The target was a metal-binding protein from Halobacteriales, possibly a single domain of it.

Target sequence: MRKQELLHVHGLLAQVRRFCGERLDEEIDAPGYEKLQLRPNAIHVSKQRHEAAVFALASALSGSGEEPSSSGSTETTGEIRAD

Starting nanobody, numbered sequentially along the chain: EVQLVESGGGLVQAGGSLRLSCAASGFTVSDERMYWYRQAPGKEREWVAAIKRRGKTLYADSVKGRFTISRDNSKNTVYLQMNSLKPEDTAVYYCNVGLYDDYIYRNSYWGQGTQVTVSS

Backbone model:
């Protein structure tokens, strides 16, 4: 798969996760994805990192329905505190 | 600016009750899933309760039947009513929300925490 196509797949899966969470009031826990701290628009990041993100999102979406302790990426809170 | 501010913690005797508050700003609490977590000294942070966008509530087994999560949308505030408190409920209690940014990335926001101490 070309990197450009992989970036589109990453963005689509992230949007599907958001849509399902918001529309269905059902949180889709994706701790493996959140640990990567990789935004779909990070075009400078390697193809392999985006591929890992795609697999993590796909895995989380196929296993949805769990009510996890996770409320989002805890690694992101560290960046916010650094402000 | 997203901000969560917890209050209502304190020292209470076993069997007592406390109500925690989480005043939110920068978003509307009824539009989001809101969470309470707690962290005892030397332990990992653990999930306690959640309230979904449509009002359904969820609880960890250790607090079910004793704790009640609720919200007041007019005050943009989430509550945790804690009854029948036990010494093992001693922890710093945190309010939490995940919000999507413009890049479809979910950011996690935490309050400063409020200390709850239950003496025997």
């Amino acid at each position: 798969m070309r990197k450009q196509e992989l970036l589109h797949v990453h963005g689509l899966l992230a949007q599907v996760r958001r849509f399902c969470g918001e529309r269905l009031d059902e949180e889709i826990d994706a701790p493996g994805y959140e640990k990567l701290q990789l935004r779909p628009n990070a075009i400078h990041v390697s193809k392999q990192r985006h591929e890992a993100a795609v697999f993590a999102l796909a895995s989380a979406l196929s296993g949805s329905g769990e009510e996890p302790s996770s409320s989002g990426s805890t690694e992101t809170t560290g960046e916010i505190r650094a402000d | 600016e997203v901000q969560l501010v917890e209050s209502g913690g304190g020292l209470v005797q076993a069997g007592g009750s406390l109500r925690l508050s989480c005043a939110a700003s920068g978003f509307t609490v009824s539009d989001e899933r809101m969470y309470w977590y707690r962290q005892a000294p030397g332990k990992e942070r653990e999930w306690v309760a959640a309230i979904k966008r449509r009002g359904k509530t969820l609880y960890a087994d250790s607090v079910k039947g004793r704790f009640t999560i609720s919200r007041d949308n007019s005050k943009n505030t989430v509550y945790l009513q804690m009854n029948s408190l036990k010494p093992e409920d001693t922890a710093v209690y945190y309010c939490n929300v995940g919000l999507y940014d413009d890049y479809i990335y979910r950011n996690s926001y935490w309050g400063q925490g409020t200390q709850v101490t239950v003496s025997s």

The structures and binding effects described here are a model's informed guesses, and none was measured.

The first mutant was R54D+Y100E. In the starting design, which served as the baseline, CDR2's R54 formed a salt bridge with target D25 and hydrogen-bonded to target R23's backbone, while CDR3's Y100 rested against target R18. I'd call the pair a predicted loser for binding. The model could not place the nanobody reliably. An aspartate facing target D25 plausibly turned attraction into repulsion, though Y100E may also have contributed.

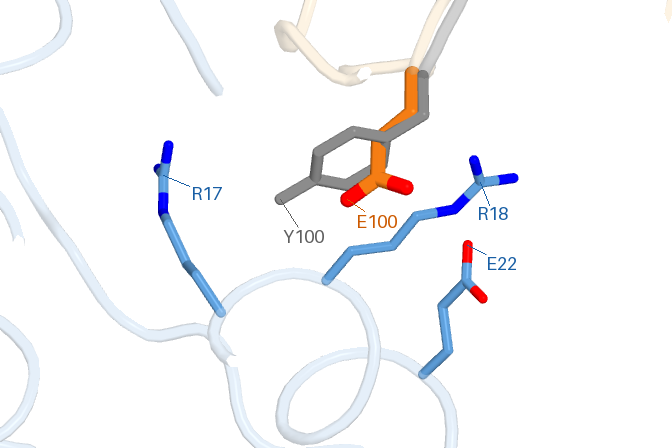
Y100E overlaid on the baseline pose near target R17, R18 and E22, with the old side chain gray, the new one orange and target residues blue. The close-ups each come from a single predicted structure, whose polar contacts are dashed; only those that persist from model to model count as bonds in the text.

R54Q+Y100F+Y105G+Y109N again changed positions 54 and 100, along with CDR3's Y105, which lay along target Q37, L38 and R39, and Y109, which had no regular partner. This mutant was predicted to be a weaker binder than the baseline. Its placement was uncertain, and losing R54's charge or Y105's ring could each have been responsible.

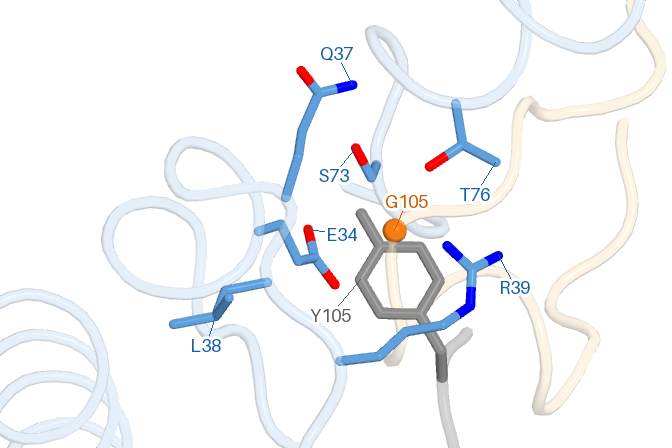
Y105G overlaid on the baseline pose near target Q37, L38 and R39.

R33Y+R54L+Y105D+R106G replaced Y105 and three arginines. CDR1's R33 had paired with target E67, R54 with target D25, and CDR3's R106 with target E27 and E34. The set weakened predicted affinity. No dependable pose emerged, probably because so much positive charge had been withdrawn from an acidic surface.

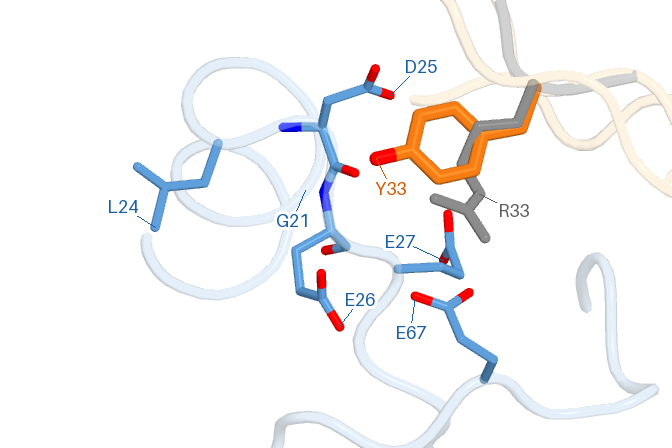
R33Y overlaid on the baseline pose near target D25, E27 and E67.

I104G removed a CDR3 side chain that sat against A14, Q15 and R18 on a target helix. It appeared to boost predicted binding greatly and became the baseline. The glycine only grazed the helix, but the pose shifted and its neighbors gained hydrogen bonds: Y100 to target E27, D101's backbone to target R18, and D102's backbone to target Q15. The isoleucine had probably held the loop away, whereas a small, flexible glycine let the main chain settle against the helix.

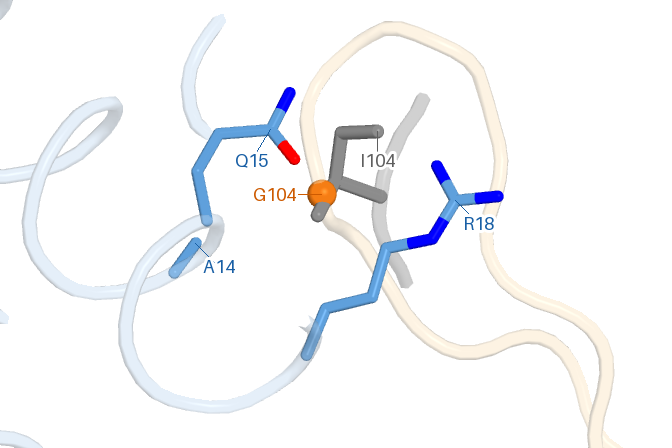
I104G beside target A14, Q15 and R18.

R33Y+K52W+R53K+R106Y altered the basic residues around the target's acidic loop. R33 and K52 had salt bridges to target E26, R53 to target D25, and R106 to target E27 and E34. Predicted binding worsened sharply. The model found no convincing arrangement, suggesting that aromatic rings were poor substitutes for this group of charges.

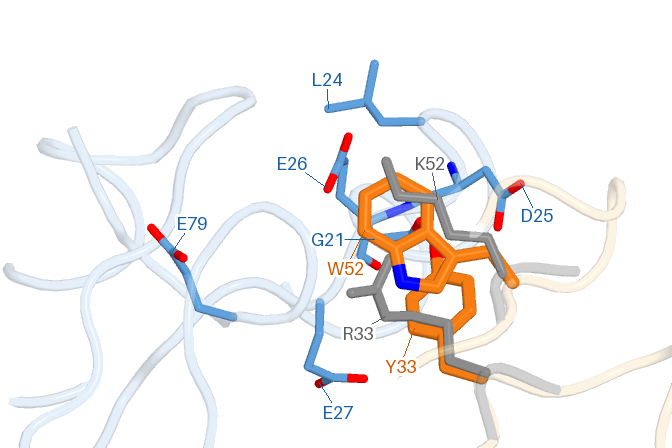
K52W and R33Y overlaid on the baseline pose near target D25, E26 and E27.

Y35F+R106V changed CDR1's Y35, which brushed target E27, and R106, which paired with target E27 and E34 despite lying near the like-charged target R17. I'd call it a loser for modelled binding. F35 had no steady partner, and V106 only skimmed target R17 and E34. As the pose moved, R33 and R53 found new salt bridges, but these apparently did not make up for those of R106.

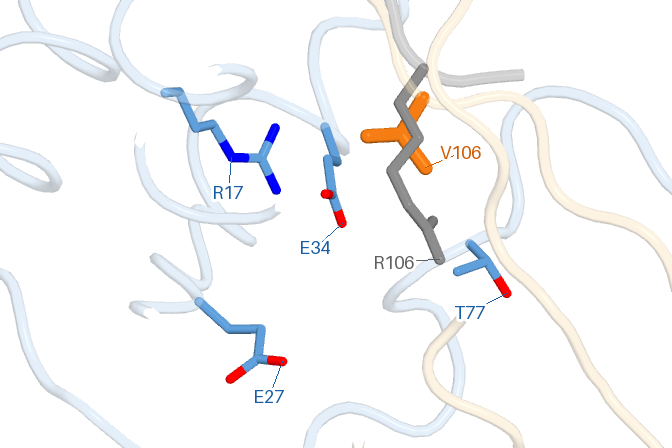
R106V near target R17, E27 and E34.

R33I+Y35R+L99I+Y105W spanned CDR1 and CDR3. R33 had engaged target D25, E26 and E27, Y35 had grazed target E27, L99 had no regular contact, and Y105 had covered target Q37 through P40. The mutant was the stronger predicted binder and became the baseline. W105 extended its coverage to target Y33 and E34, I33 met target E26 and I80, and R35 met target E79. In the shifted pose, Y100 gained a hydrogen bond to target R17, while D101 lost its salt bridge to target R39. The broader indole ring was a plausible benefit, but no replacement was tested alone.

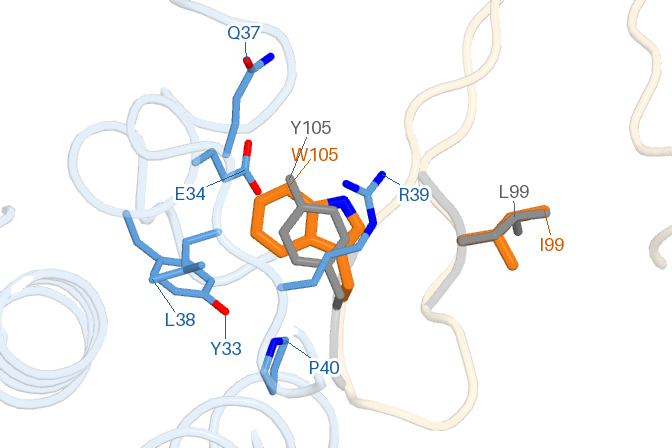
Y105W and L99I, with target Y33, E34 and Q37 through P40.

D31S+R35Y+K56N+W105Y restored two tyrosines and changed D31 and K56, neither of which steadily touched the target. R35 had leaned on target E79, and W105 on the patch from target Y33 to P40. Predicted affinity stayed about the same, and the baseline was kept. Y105 covered only target L38 through P40, but D101 regained its salt bridge to target R39, perhaps compensating. Tryptophan was evidently not indispensable in this combination.

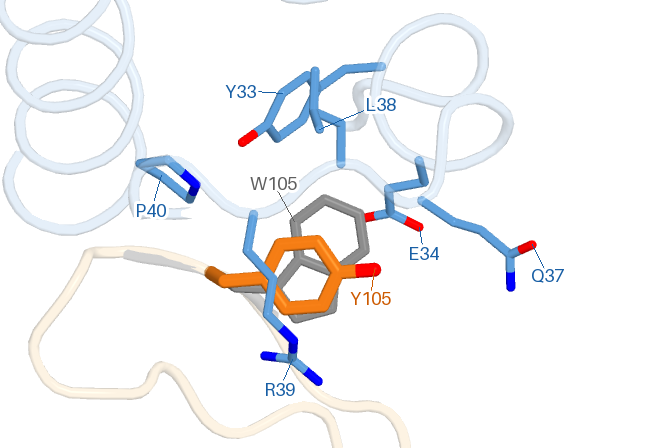
W105Y beside target Y33, E34 and Q37 through P40.

D31T+I33V changed two CDR1 residues: D31, without a steady partner, and I33, which touched target E26 and I80. The pair appeared to improve predicted binding and was carried forward as the baseline. T31 remained out of contact, and V33 only brushed target D25 and E27. With the pose adjusted, K52 hydrogen-bonded to target D25's backbone and R53 added a salt bridge to target E27, although Y100 lost its bond to target R17. A smaller residue 33 may have let CDR2 fit better, and dropping D31's charge may have suited the acidic surface.

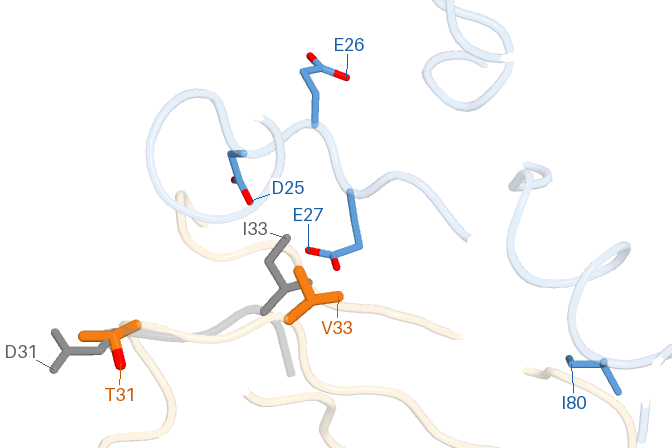
I33V and D31T, with target D25, E26, E27 and I80.

Y103L replaced a CDR3 ring that rested on target N41. Predicted binding held, and the baseline stood. Leucine kept that contact, so the ring seemed unnecessary, although a shift in pose cost D102 its bond to target R18 and W105 its contact with target P40.

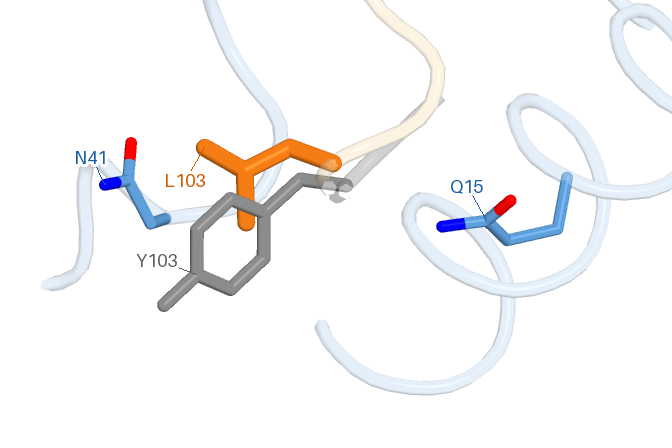
Y103L near target Q15 and N41.

L58N+R106Q changed CDR2's L58, which grazed target T74, and R106, the partner of target E27 and E34. I'd call this a heavy loser for predicted binding. N58 had no regular contact, and Q106 scarcely reached target E27. The pose moved, and K52 and R53 lost hydrogen bonds to the backbone of target D25 and G21, respectively. Glutamine is polar but cannot form salt bridges, which probably mattered more than the marginal contact at 58.

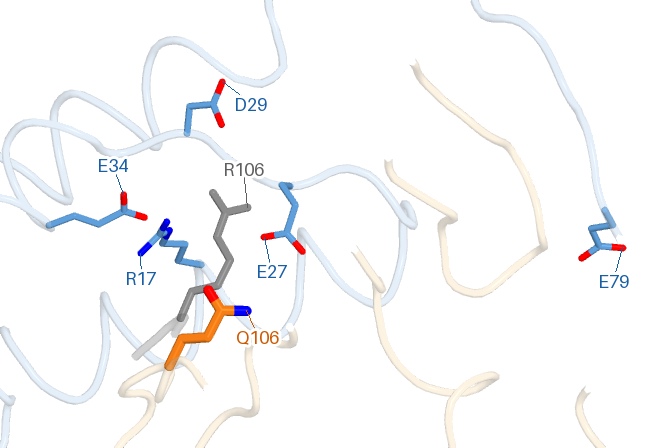
R106Q near target R17, E27 and E34.

D101L changed a CDR3 residue whose only steady contact was a hydrogen bond from its backbone to target R18. The mutant was predicted to bind far more weakly than the baseline. That bond survived, but the pose shifted, D102 lost its backbone bonds to target Q15 and R18, and W105 left target P40. The aspartate may have supported the loop's shape or complemented nearby target arginines, roles that its direct contacts did not reveal.

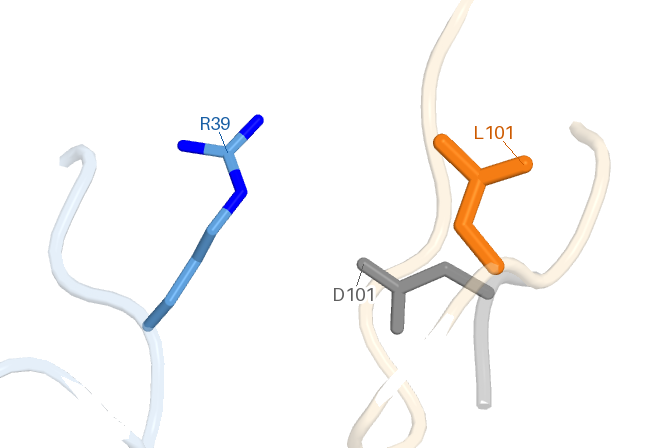
D101L near target R39.

L58P+Y59V+D102Y+W105L touched both CDR2 and CDR3. L58 had brushed target T74, Y59 had shared a main-chain hydrogen bond with target G72, D102's backbone had bonded to target Q15 and R18, and W105 had covered its broad patch. Together the replacements lowered predicted affinity. Y102 kept the backbone bonds, but P58 and V59 lost contact, and L105 reached only target R39. In the altered pose, N107 also lost its hydrogen bond to target R39. The smaller footprint at 105 and the lost bond at 59 were both plausible causes.

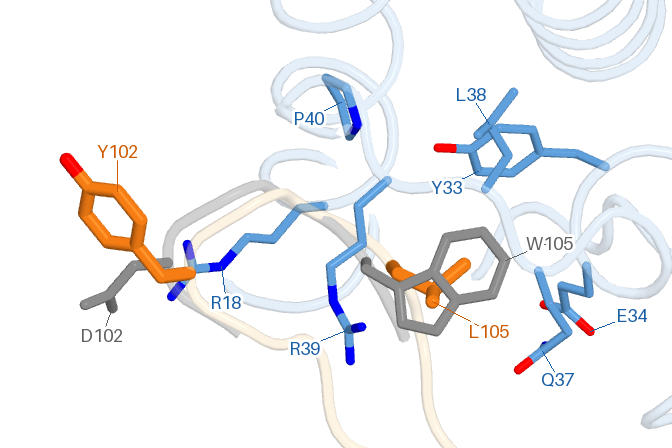
W105L and D102Y, with target R18, Y33, E34 and Q37 through P40.

R35L+D101L combined the leucine at 101, where the backbone bonded to target R18, with a replacement of R35, which by then only skimmed target E27. It appeared to compromise predicted binding severely. L35 had no steady partner, and D102 again lost its bonds to target Q15 and R18. Since D101L alone had behaved similarly, little could be concluded about R35L.

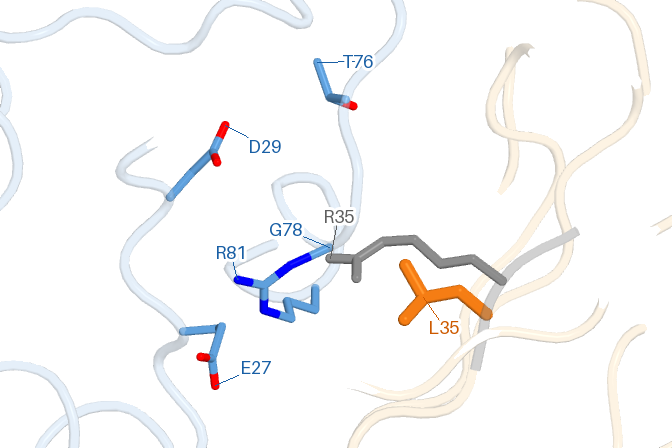
R35L near target E27, D29 and R81.

G104F put a ring where glycine lightly touched target A14, Q15 and R18. Computed binding worsened greatly. Phenylalanine made fuller contact with these residues, but the pose moved, and R53, R54 and Y100 lost contact with target G21, L24 and E22, respectively. Like the original isoleucine, it seemed to gain local packing at the expense of the wider fit.

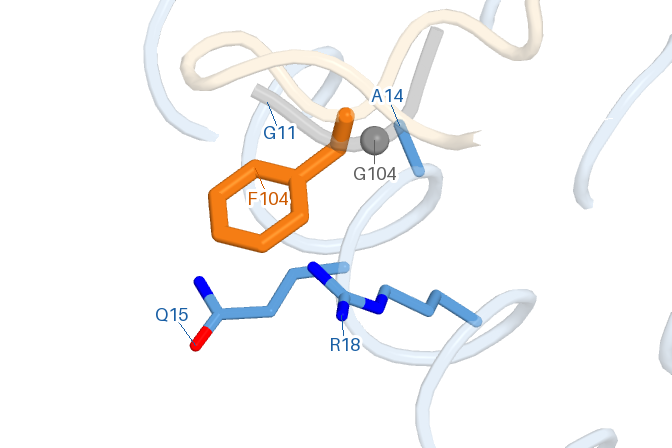
G104F against target G11, A14, Q15 and R18.

R35Y+K56R+L58Y+W105Y changed R35 and L58, which grazed target E27 and T74, the noncontacting K56, and W105 on its patch. I'd call it a loser by a wide margin in the prediction. Y35 reached target R81 and A82, R56 and Y58 had no steady partners, and Y105 kept most of the patch. However, the pose shifted, drawing R53 off target G21, R54 off target L24, and Y100 off target E27. The same tyrosines at 35 and 105 had been tolerated in an earlier combination, and the contacts did not single out a cause.

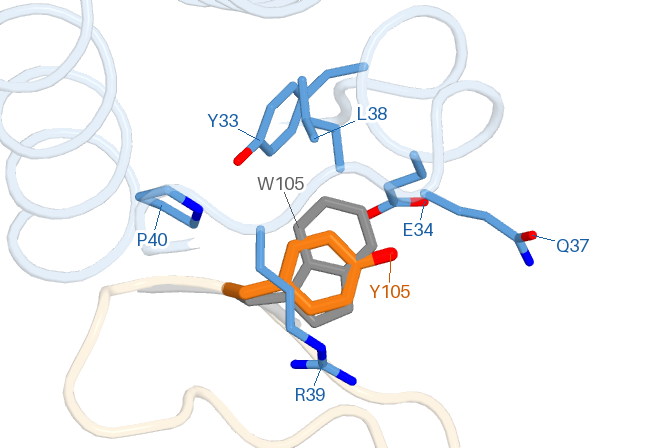
W105Y alongside target Y33, E34 and Q37 through P40.

R53K+D101G changed R53, which formed salt bridges with target D25 and E27 and bonded to target G21's backbone, and D101, whose backbone bonded to target R18. The mutant was a much weaker predicted binder. K53 retained backbone hydrogen bonds but no salt bridges, so charge alone apparently could not replace arginine's reach and geometry. G101 kept its bond, yet D102 lost its own, as it had with leucine at 101. Either replacement could have been costly.

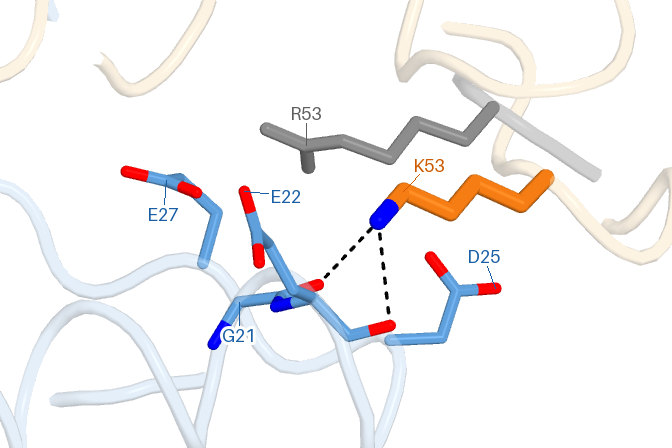
R53K near target G21, E22, D25 and E27.

K56N+Y59N+Y100R+W105D replaced the noncontacting K56 and three aromatic residues. Y59 had bonded to target G72 through the main chain, Y100 had lain against target R18, E22 and E27, and W105 had spanned target Y33 to P40. The set greatly reduced predicted affinity. No trustworthy pose remained. Charged side chains probably could not stand in for the broad rings at 100 and 105.

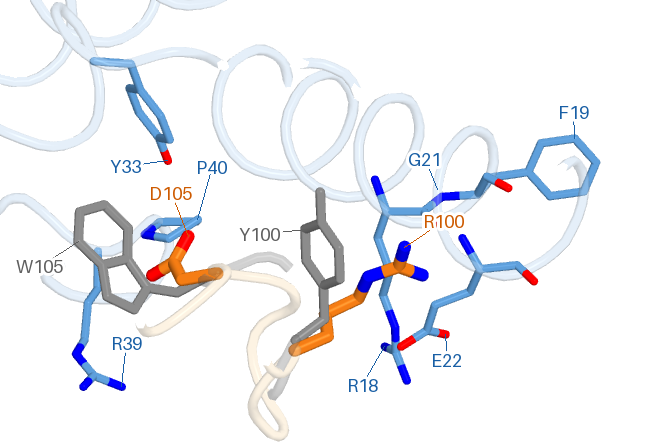
W105D and Y100R overlaid on the baseline pose near target R18, E22, Y33, R39 and P40.

L58F enlarged the CDR2 residue that grazed target T74. It appeared neutral for predicted binding and was not adopted. F58 reached target D83, and the binder's framework Y37 gained a hydrogen bond to target G78's backbone. These contacts with the target's C-terminal tail seemed to add little.

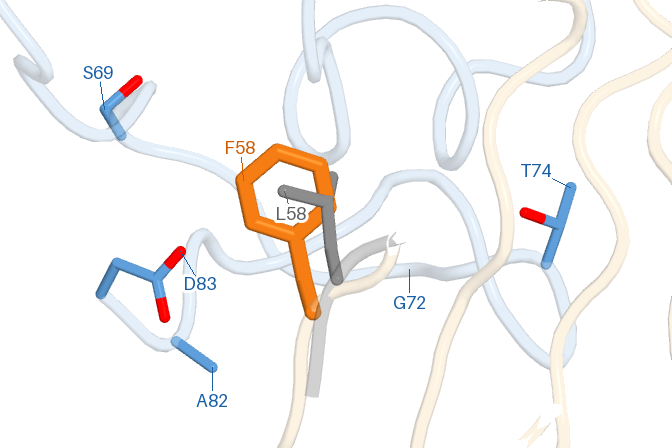
L58F near target T74, A82 and D83.

The best design was therefore the baseline established by D31T+I33V. It carried D31T+R33V+Y35R+L99I+I104G+Y105W relative to the start, and had a confidently modelled interface and far better predicted binding.

Final sequence: EVQLVESGGGLVQAGGSLRLSCAASGFTVSTEVMRWYRQAPGKEREWVAAIKRRGKTLYADSVKGRFTISRDNSKNTVYLQMNSLKPEDTAVYYCNVGIYDDYGWRNSYWGQGTQVTVSS

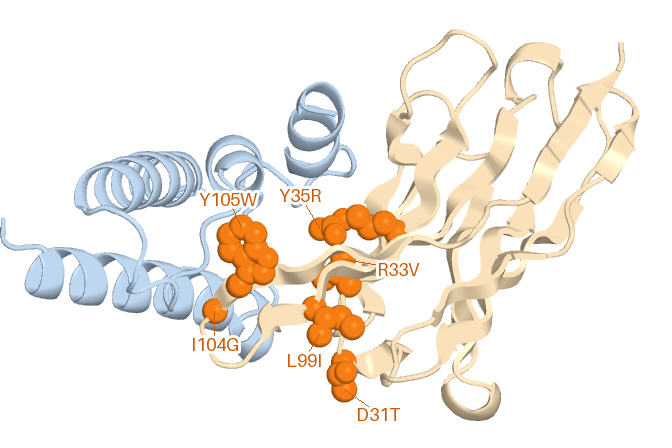
The final complex, with the target pale blue, the binder pale orange and side chains differing from the start as orange spheres.

The predictions favored a binder that met the target's G21 through E27 stretch with K52, R53 and R54, and bridged target E27 and E34 with R106. Every mutant that disturbed these basic residues fared worse, although each carried other replacements too. Positive charge was not needed everywhere: a small hydrophobic valine served at binder position 33.

In CDR3, the clearest preferences were glycine at 104, which seemed to let the backbone of D101 and D102 bond to target Q15 and R18, and aspartate at 101. The predictions also favored keeping Y100 against target R18, E22 and E27, and a large aromatic residue at 105 over target Y33, E34 and Q37 through P40, with tryptophan covering the most. Leucine at 103 and phenylalanine at 58 were tolerated without benefit. The changes to avoid were bulk at 104, loss of the aspartate at 101 and, less cleanly isolated, small or charged replacements for the rings at 100 and 105 or loss of the basic side chains facing the target's carboxylates.